A phenylalanine sits in a helix near the end of our target, the HTH luxR-type domain-containing protein from Paenibacillus, whose sequence here may be just one domain. Its partner is a 91-residue minibinder, and every mutation below is in that binder. All structures and effects are computed, not measured by experiment.

The target: MSLVTPIICWIRLNVIRNAMISSQSMGAGISEIHFTKRELELLVLIMEGSSNEEIAQMLMISIGTVKRYIHNIFKS

The starting binder: SLRKRRIRKMKKQFEKKIKRILKNHPELYNSSVEVLDAAEKAADDPSLAAKVKEKGQEFGRKLKESGVRYAPQIHILVTAMAKLIENGNFN

Here is the predicted structure of the unmutated complex.
């Protein structure tokens, strides 16, 4: 079956925890890998196999914005 | 093809990023590359999709055992990149 469901559950739990940690502290030393809520929503949809067009519709953003998120997340 | 070339370029750029993140854990880096290589092969041969899942699970277990800071975020990055490669969904 799908690997994605258990990984998504783990990801969602860590999203909530990370958001709470970020709001209370700056992180001890380094915040090199933090995803905003929108970035995590996009990452989840990618892992579910959604196309850029489907992601744009679901998040109510342009395809250009989807591509910009992908560039910023993966290509820096 | 143009699409395959773009996928390989994106894969290589991401591998550079993940190598820097995992610089103190070369075994984890190598395992992440195995996931991406499997995804690239599965893009051309869907019967290899199970291999992508197997390599992804192996990487996830190693990552959890390592206690590396940001392990869930690293797992998300590798898993999502593998899916983009496998499906050709990117730029």
């Amino acid at each position: 079956m799908s690997l994605v469901t258990p990984i998504i559950c783990w990801i969602r739990l860590n999203v909530i925890r990370n958001a709470m940690i970020s709001s209370q502290s700056m992180g001890a030393g380094i915040s090199e890998i933090h995803f905003t809520k929108r970035e995590l929503e996009l990452l989840v949809l990618i892992m579910e196999g959604s196309s850029n067009e489907e992601i744009a519709q679901m998040l109510m953003i342009s395809i250009g914005t989807v591509k910009r998120y992908i560039h910023n997340i993966f290509k820096s | 093809s143009l699409r395959k070339r773009r996928i390989r370029k994106m894969k290589k750029q991401f591998e550079k990023k993940i190598k820097r993140i995992l610089k103190n854990h070369p075994e984890l880096y190598n395992s992440s590359v195995e996931v991406l290589d499997a995804a690239e092969k599965a893009a051309d041969d869907p019967s290899l999709a199970a291999k992508v899942k197997e390599k992804g699970q192996e990487f996830g277990r190693k990552l959890k055992e390592s206690g590396v800071r940001y392990a869930p975020q690293i797992h998300i990055l590798v898993t999502a990149m593998a899916k983009l490669i496998e499906n050709g969904n990117f730029n």

Would dropping Arg20His with Leu84Pro from the panel mean missing a better binder? No, predicted binding falls far below the start, our running best, and no reliable pose emerges. Arg20 has no steady contact, but Leu84, in the binder's fourth helix, rests on the target's Ile46, Ile70 and Phe74. Proline may disrupt that helix, though the pair hides each mutation's share.

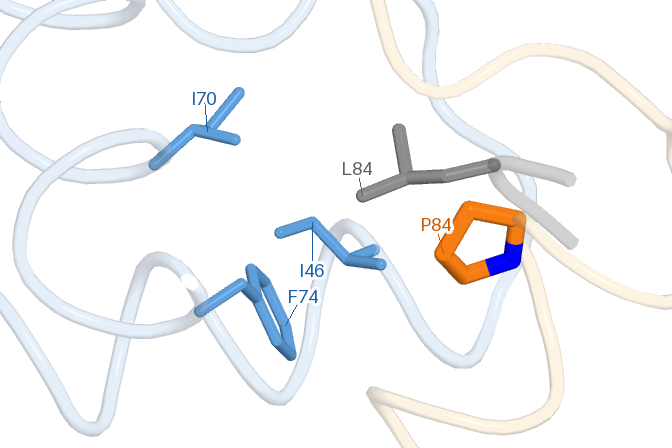
Leu84Pro beside the target's Ile46, Ile70 and Phe74, with the old side chain gray, the new one orange and target residues blue. These views use one predicted model apiece and draw its polar contacts as dashes; the discussion ignores those that don't recur across predictions.

Do the loop mutations Arg69Trp and Asn89Tyr raise, lower or preserve predicted binding? They lower it sharply. Both old residues only graze the target, whereas tryptophan lies against its Ile30 and Ile33, and tyrosine against Ser50 and Ser51. The binder's Ile74 and Lys83 lose contacts, so the bulk may come at the fourth helix's expense.

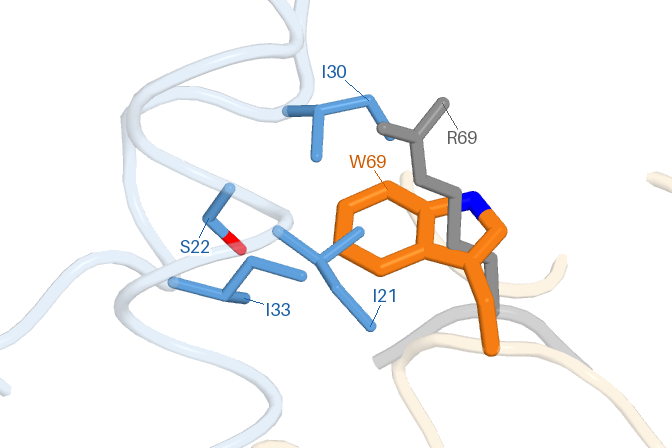
Arg69Trp near the target's Ile30 and Ile33, with the old binder overlaid on the new pose.

Could Ala80Met with Leu84Asp boost binding? No, the prediction is far worse, with no dependable pose. Both original residues touch the target's Phe74 from the fourth helix. Methionine may crowd this greasy patch, and burying aspartate's charge there would be costly.

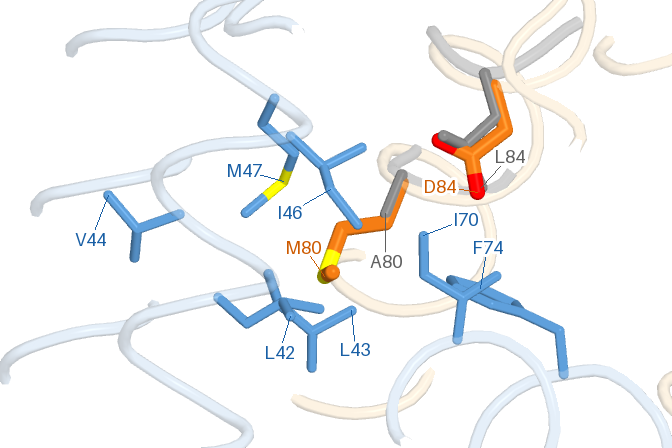
Ala80Met and Leu84Asp overlaid on the earlier pose, near the target's Ile46, Met47, Ile70 and Phe74.

Does Thr79Ile improve predicted binding? No, it makes it much worse. Either side chain meets the target's Met47, but the binder's Ile74 loses the target's Ile33, and its Lys83 loses Gly49. Perhaps the larger residue nudges the fourth helix out of place.

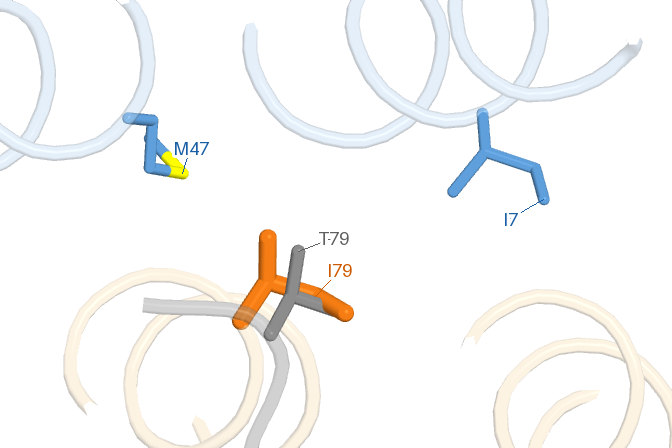
Thr79Ile with the target's Ile7 and Met47.

Where does Lys53Ile with Gln73Asn stand against the running best? Ahead in predicted binding, so both mutations carry forward. Position 53, in the third helix, has no steady contact either way. In a shifted pose, Asn73 on the fourth helix keeps glutamine's contacts with the target's Ile33 and Phe35, adds Ala19 and Met26, and hydrogen-bonds to Ser23 and the Ile33 backbone. The shorter amide plausibly fits better, though it isn't tested alone.

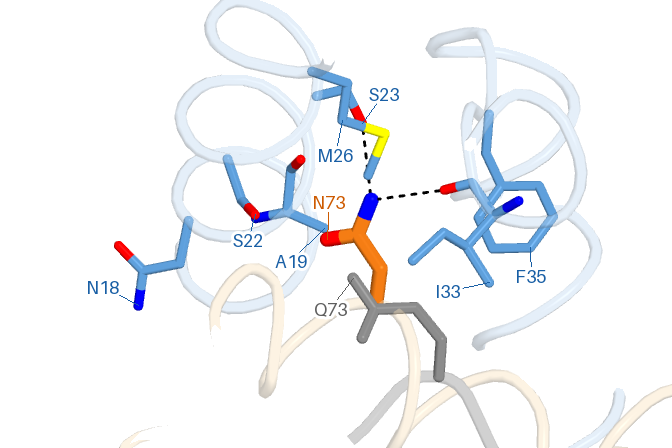
Gln73Asn among the target's Ala19, Ser23, Met26, Ile33 and Phe35.

Is His25Tyr with Tyr70Asn likely to strengthen binding? Yes, the prediction improves, and this becomes the running best. Both sit in loops, and Tyr25 reaches the target's Ile30 where histidine had no steady partner. Asn70 trades tyrosine's broad contact with the target's Ser22, Met26, Ile30 and Ile33 for packing and a backbone hydrogen bond at Ile33. The pose shifts again, and the binder's Asn73 now bonds to the target's Asn18 instead of Ser23. Either mutation could be responsible.

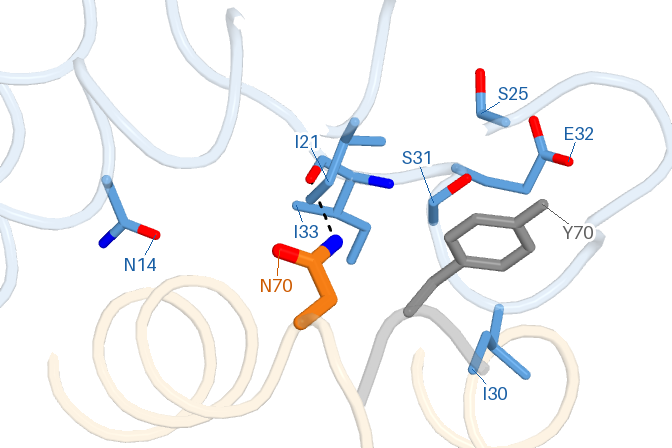
Tyr70Asn beside the target's Ile30, Glu32 and Ile33.

Would skipping Met81Leu with Asn89Ser cost us a better binder? No, predicted binding drops steeply. Leucine still touches the target's Phe74 from the fourth helix, but the binder's Lys17 loses that ring. Serine, in the terminal loop, gives up asparagine's hydrogen bond to the target's Asn52. Both changes may contribute.

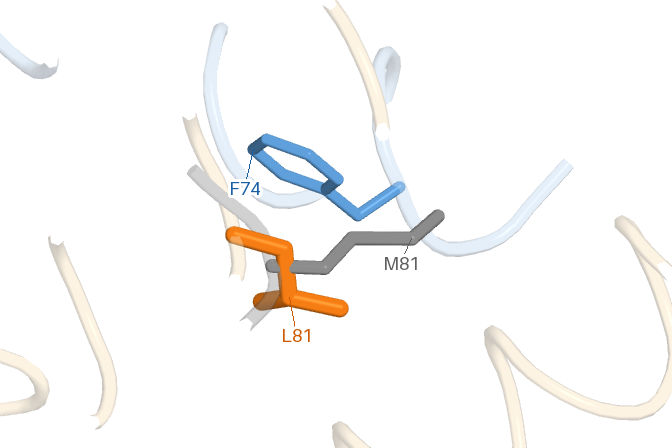
Met81Leu next to the target's Phe74.

How should we classify the effect of His75Tyr with Ala80Val? As a large predicted decrease. Tyrosine keeps the target's Trp10 and adds Ile7, while valine keeps Phe74 and adds Leu43, Ile46 and Met47. Yet their neighbors on the fourth helix, Ile76 and Thr79, both lose the target's Met47, and Ile76 also loses Leu43. The added bulk seems to displace existing packing.

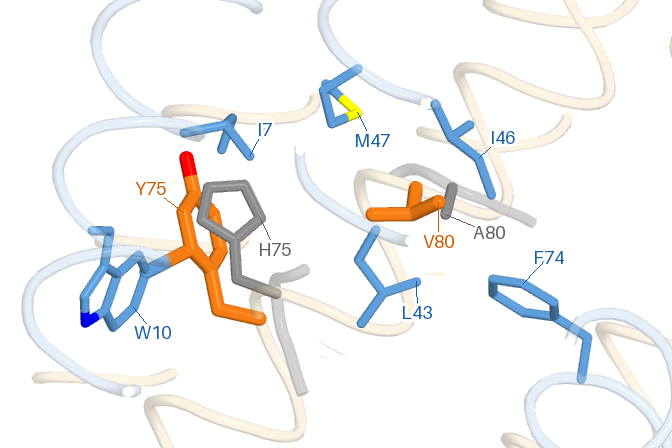
Ala80Val and His75Tyr with the target's Ile7, Trp10, Leu43, Ile46, Met47 and Phe74.

Could Asn73Ser tighten binding? No, it is predicted to weaken it. Serine still touches the target's Ile33 and Phe35, but the hydrogen bonds to Asn18 and the Ile33 backbone vanish, as does the bond from the binder's Asn70. A short hydroxyl apparently cannot bridge two partners as the amide does.

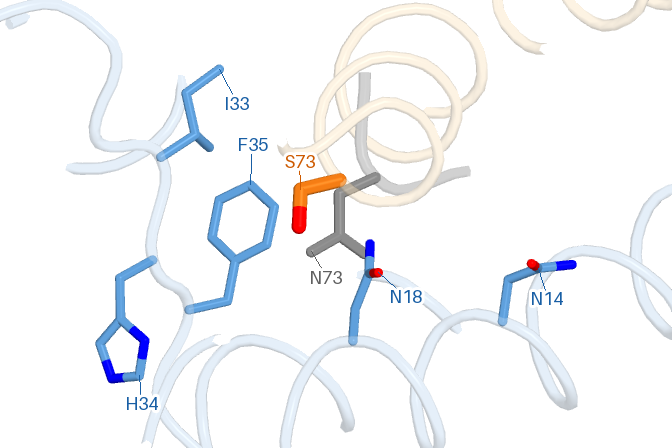
Asn73Ser near the target's Asn18, Ile33 and Phe35.

Does Leu77Gln help? No, modelled binding is far weaker. Leucine, on the fourth helix, spans the target's Phe35 and Phe74, while glutamine keeps only Phe35 and the pose moves. A polar amide is probably a poor filler between two aromatic rings.

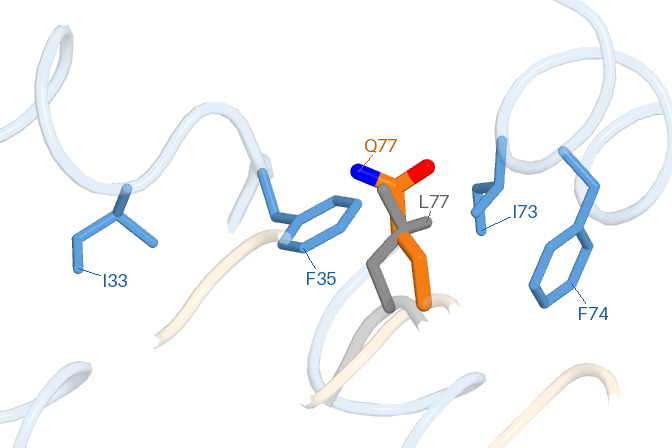
Leu77Gln with the target's Phe35 and Phe74.

Where does Asn73Ile with Ile76Leu land relative to the running best? Far behind in the prediction, with a shifted pose. Leu76 keeps the target's Leu43 and Met47 and adds Val44. Ile73 touches more target residues than asparagine but cannot make its side-chain hydrogen bonds, and the binder's Asn70 loses its bond too. That echoes the serine result, although Leu76 may share the blame.

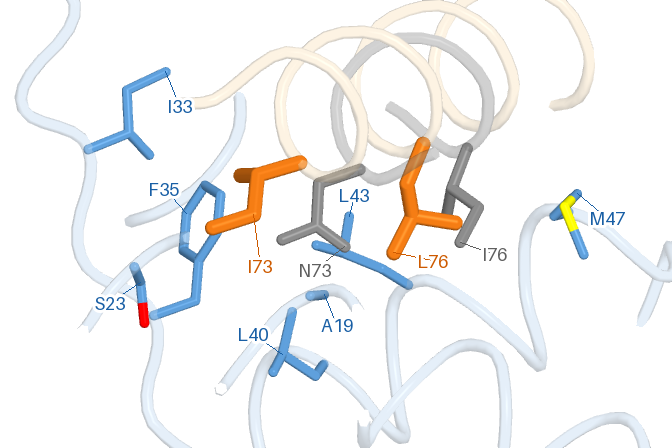
Ile76Leu and Asn73Ile among the target's Ala19, Ser23, Ile33, Phe35, Leu43 and Met47.

Is Gln57Leu likely to strengthen binding? No, the model has it weaker. This third-helix position goes from no steady contact to touching the target's Ile7, while the binder's Pro72 loses the target's Trp10. The exchange may simply be a poor one.

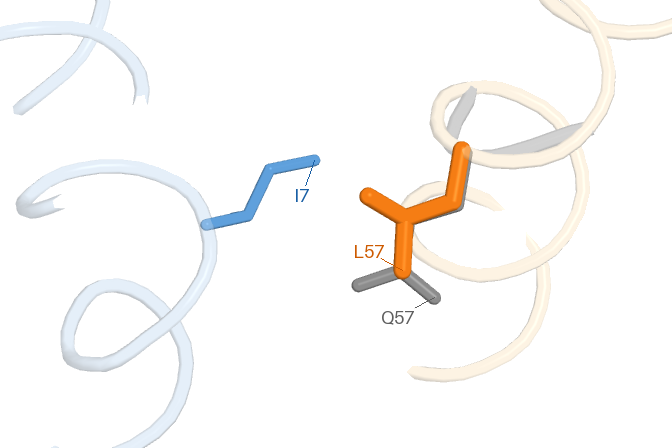
Gln57Leu near the target's Ile7, with the old binder overlaid on the new pose.

If we left out His75Ile with Leu84Ile, would we miss an improvement? No, computed binding declines severely. Ile75 abandons histidine's contact with the target's Trp10 and only brushes Ile7, while Ile84 retains Ile46 and Phe74. Losing the ring-to-ring contact may matter, as may adding two beta-branched residues to one helix.

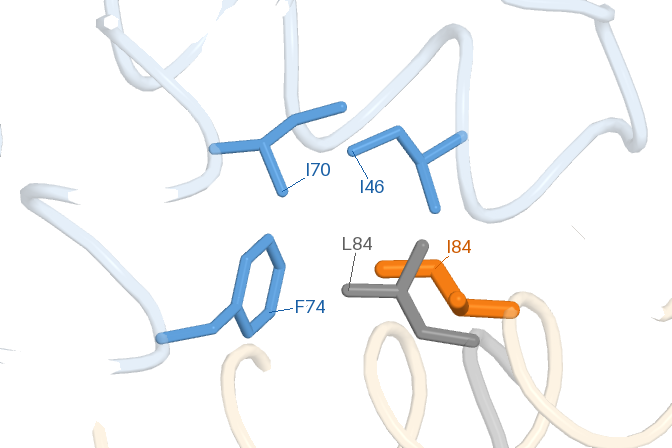
Leu84Ile beside the target's Ile46, Ile70 and Phe74.

Is predicted binding higher, lower or unchanged with Thr79Gln and Asn91Lys? Much lower. Gln79 leaves the target's Met47 for Ile11. At the binder's tip, Lys91 largely gives up asparagine's contacts with the target's Lys67 and Ile70, perhaps through repulsion between the lysines. The binder's Asn89 also loses its bond to the target's Asn52.

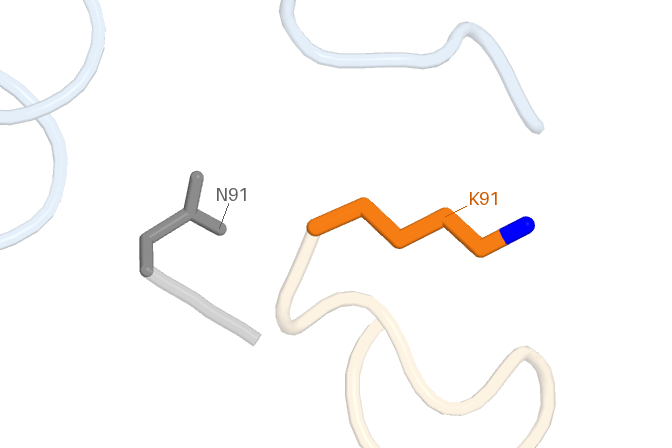
Asn91Lys, with the old binder overlaid on the new pose and no target residue close enough to draw.

Could Val68Ile with Asn89Ser boost binding? No, the prediction is worse. Loop position 68 has no steady contact before or after, and serine again forfeits the hydrogen bond to the target's Asn52. Two setbacks sharing that loss suggest the bond is useful, though neither isolates it.

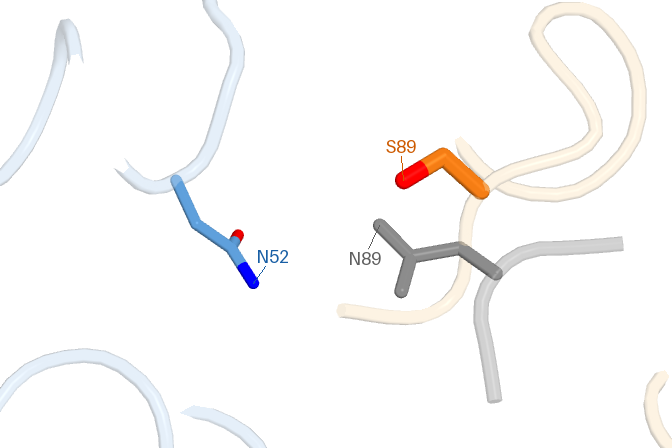
Asn89Ser with the target's Asn52.

Does Arg69Met with Ile76Pro improve binding? No, it is predicted to be far worse, and the model finds no trustworthy pose. Arg69 only skims the target's Ile30, but Ile76 sits on Leu43 and Met47. Proline, lacking a backbone NH, could distort the fourth helix and is the likelier cause.

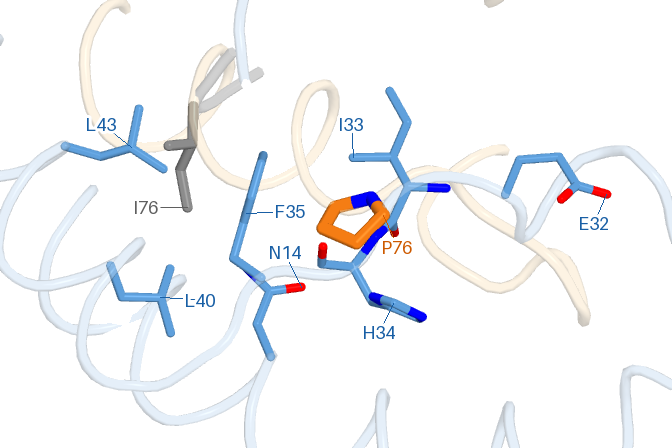
Ile76Pro overlaid on the earlier pose, near the target's Phe35 and Leu43.

How does Met81Ala compare with the running best? It comes out ahead in predicted binding and is kept. Alanine still touches the target's Phe74, though the binder's Ala80 no longer does. The binder's Ile76 gains the target's Phe35, Leu84 regains Ile70, and Lys17 bonds to the backbone of the target's Lys75. Trimming the side chain may let the helix settle better, which leucine would not have allowed.

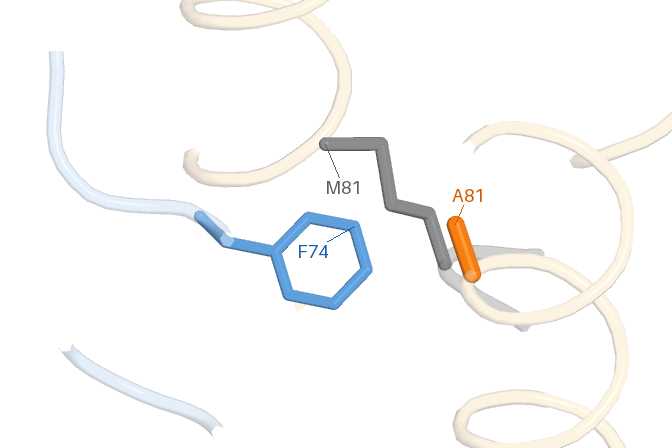
Met81Ala against the target's Phe74.

Are Phe14Tyr and Asn70Met likely to strengthen binding? No, the prediction is far weaker and yields no credible pose. Tyrosine adds a hydroxyl where the binder's first helix meets the target's Phe74, and methionine cannot make asparagine's side-chain hydrogen bond to the Ile33 backbone. Either could hurt.

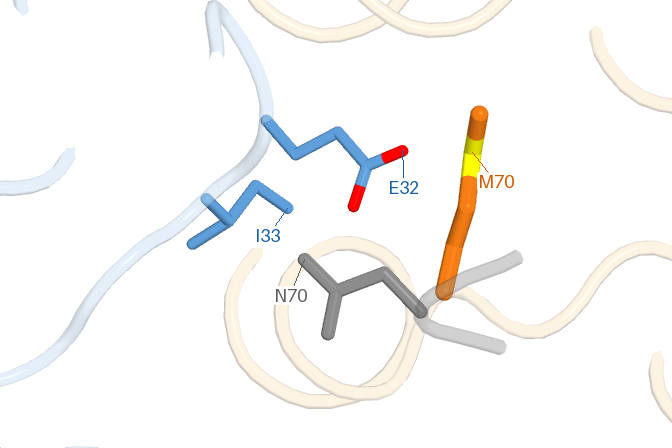
Asn70Met overlaid on the earlier pose, beside the target's Glu32 and Ile33.

The best design overall carries His25Tyr, Lys53Ile, Tyr70Asn, Gln73Asn and Met81Ala. It is predicted to bind far better than the start, with a confidently modelled interface.

Its sequence: SLRKRRIRKMKKQFEKKIKRILKNYPELYNSSVEVLDAAEKAADDPSLAAKVIEKGQEFGRKLKESGVRNAPNIHILVTAAAKLIENGNFN

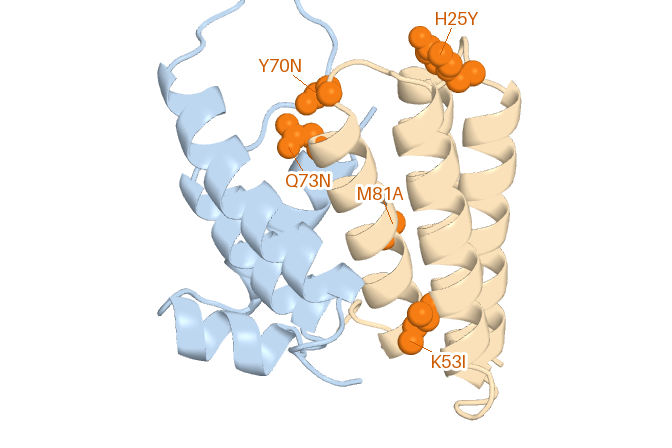
The final complex, with the target pale blue, the binder pale orange and side chains that differ from the start as orange spheres.

So what does this target want? The predictions favor a hydrophobic helix face across its Phe35, Leu43, Ile46, Met47, Ile70 and Phe74, supplied by the binder's Ile76, Leu77 and Leu84, with Phe14 joining from the first helix. Beside these, they favor small binder residues: threonine at 79 and alanine at 81, and probably at 80.

Around that patch, the predictions favor well-placed polar groups. The binder's Asn70 and Asn73 hold the backbone of the target's Ile33, with Asn73 also reaching Asn18, while the binder's Asn89 bonds to the target's Asn52 and its His75 rests on Trp10. They argue against proline in the fourth helix, polar or charged replacements for its leucines, and bulk that gains new contacts while dislodging old ones.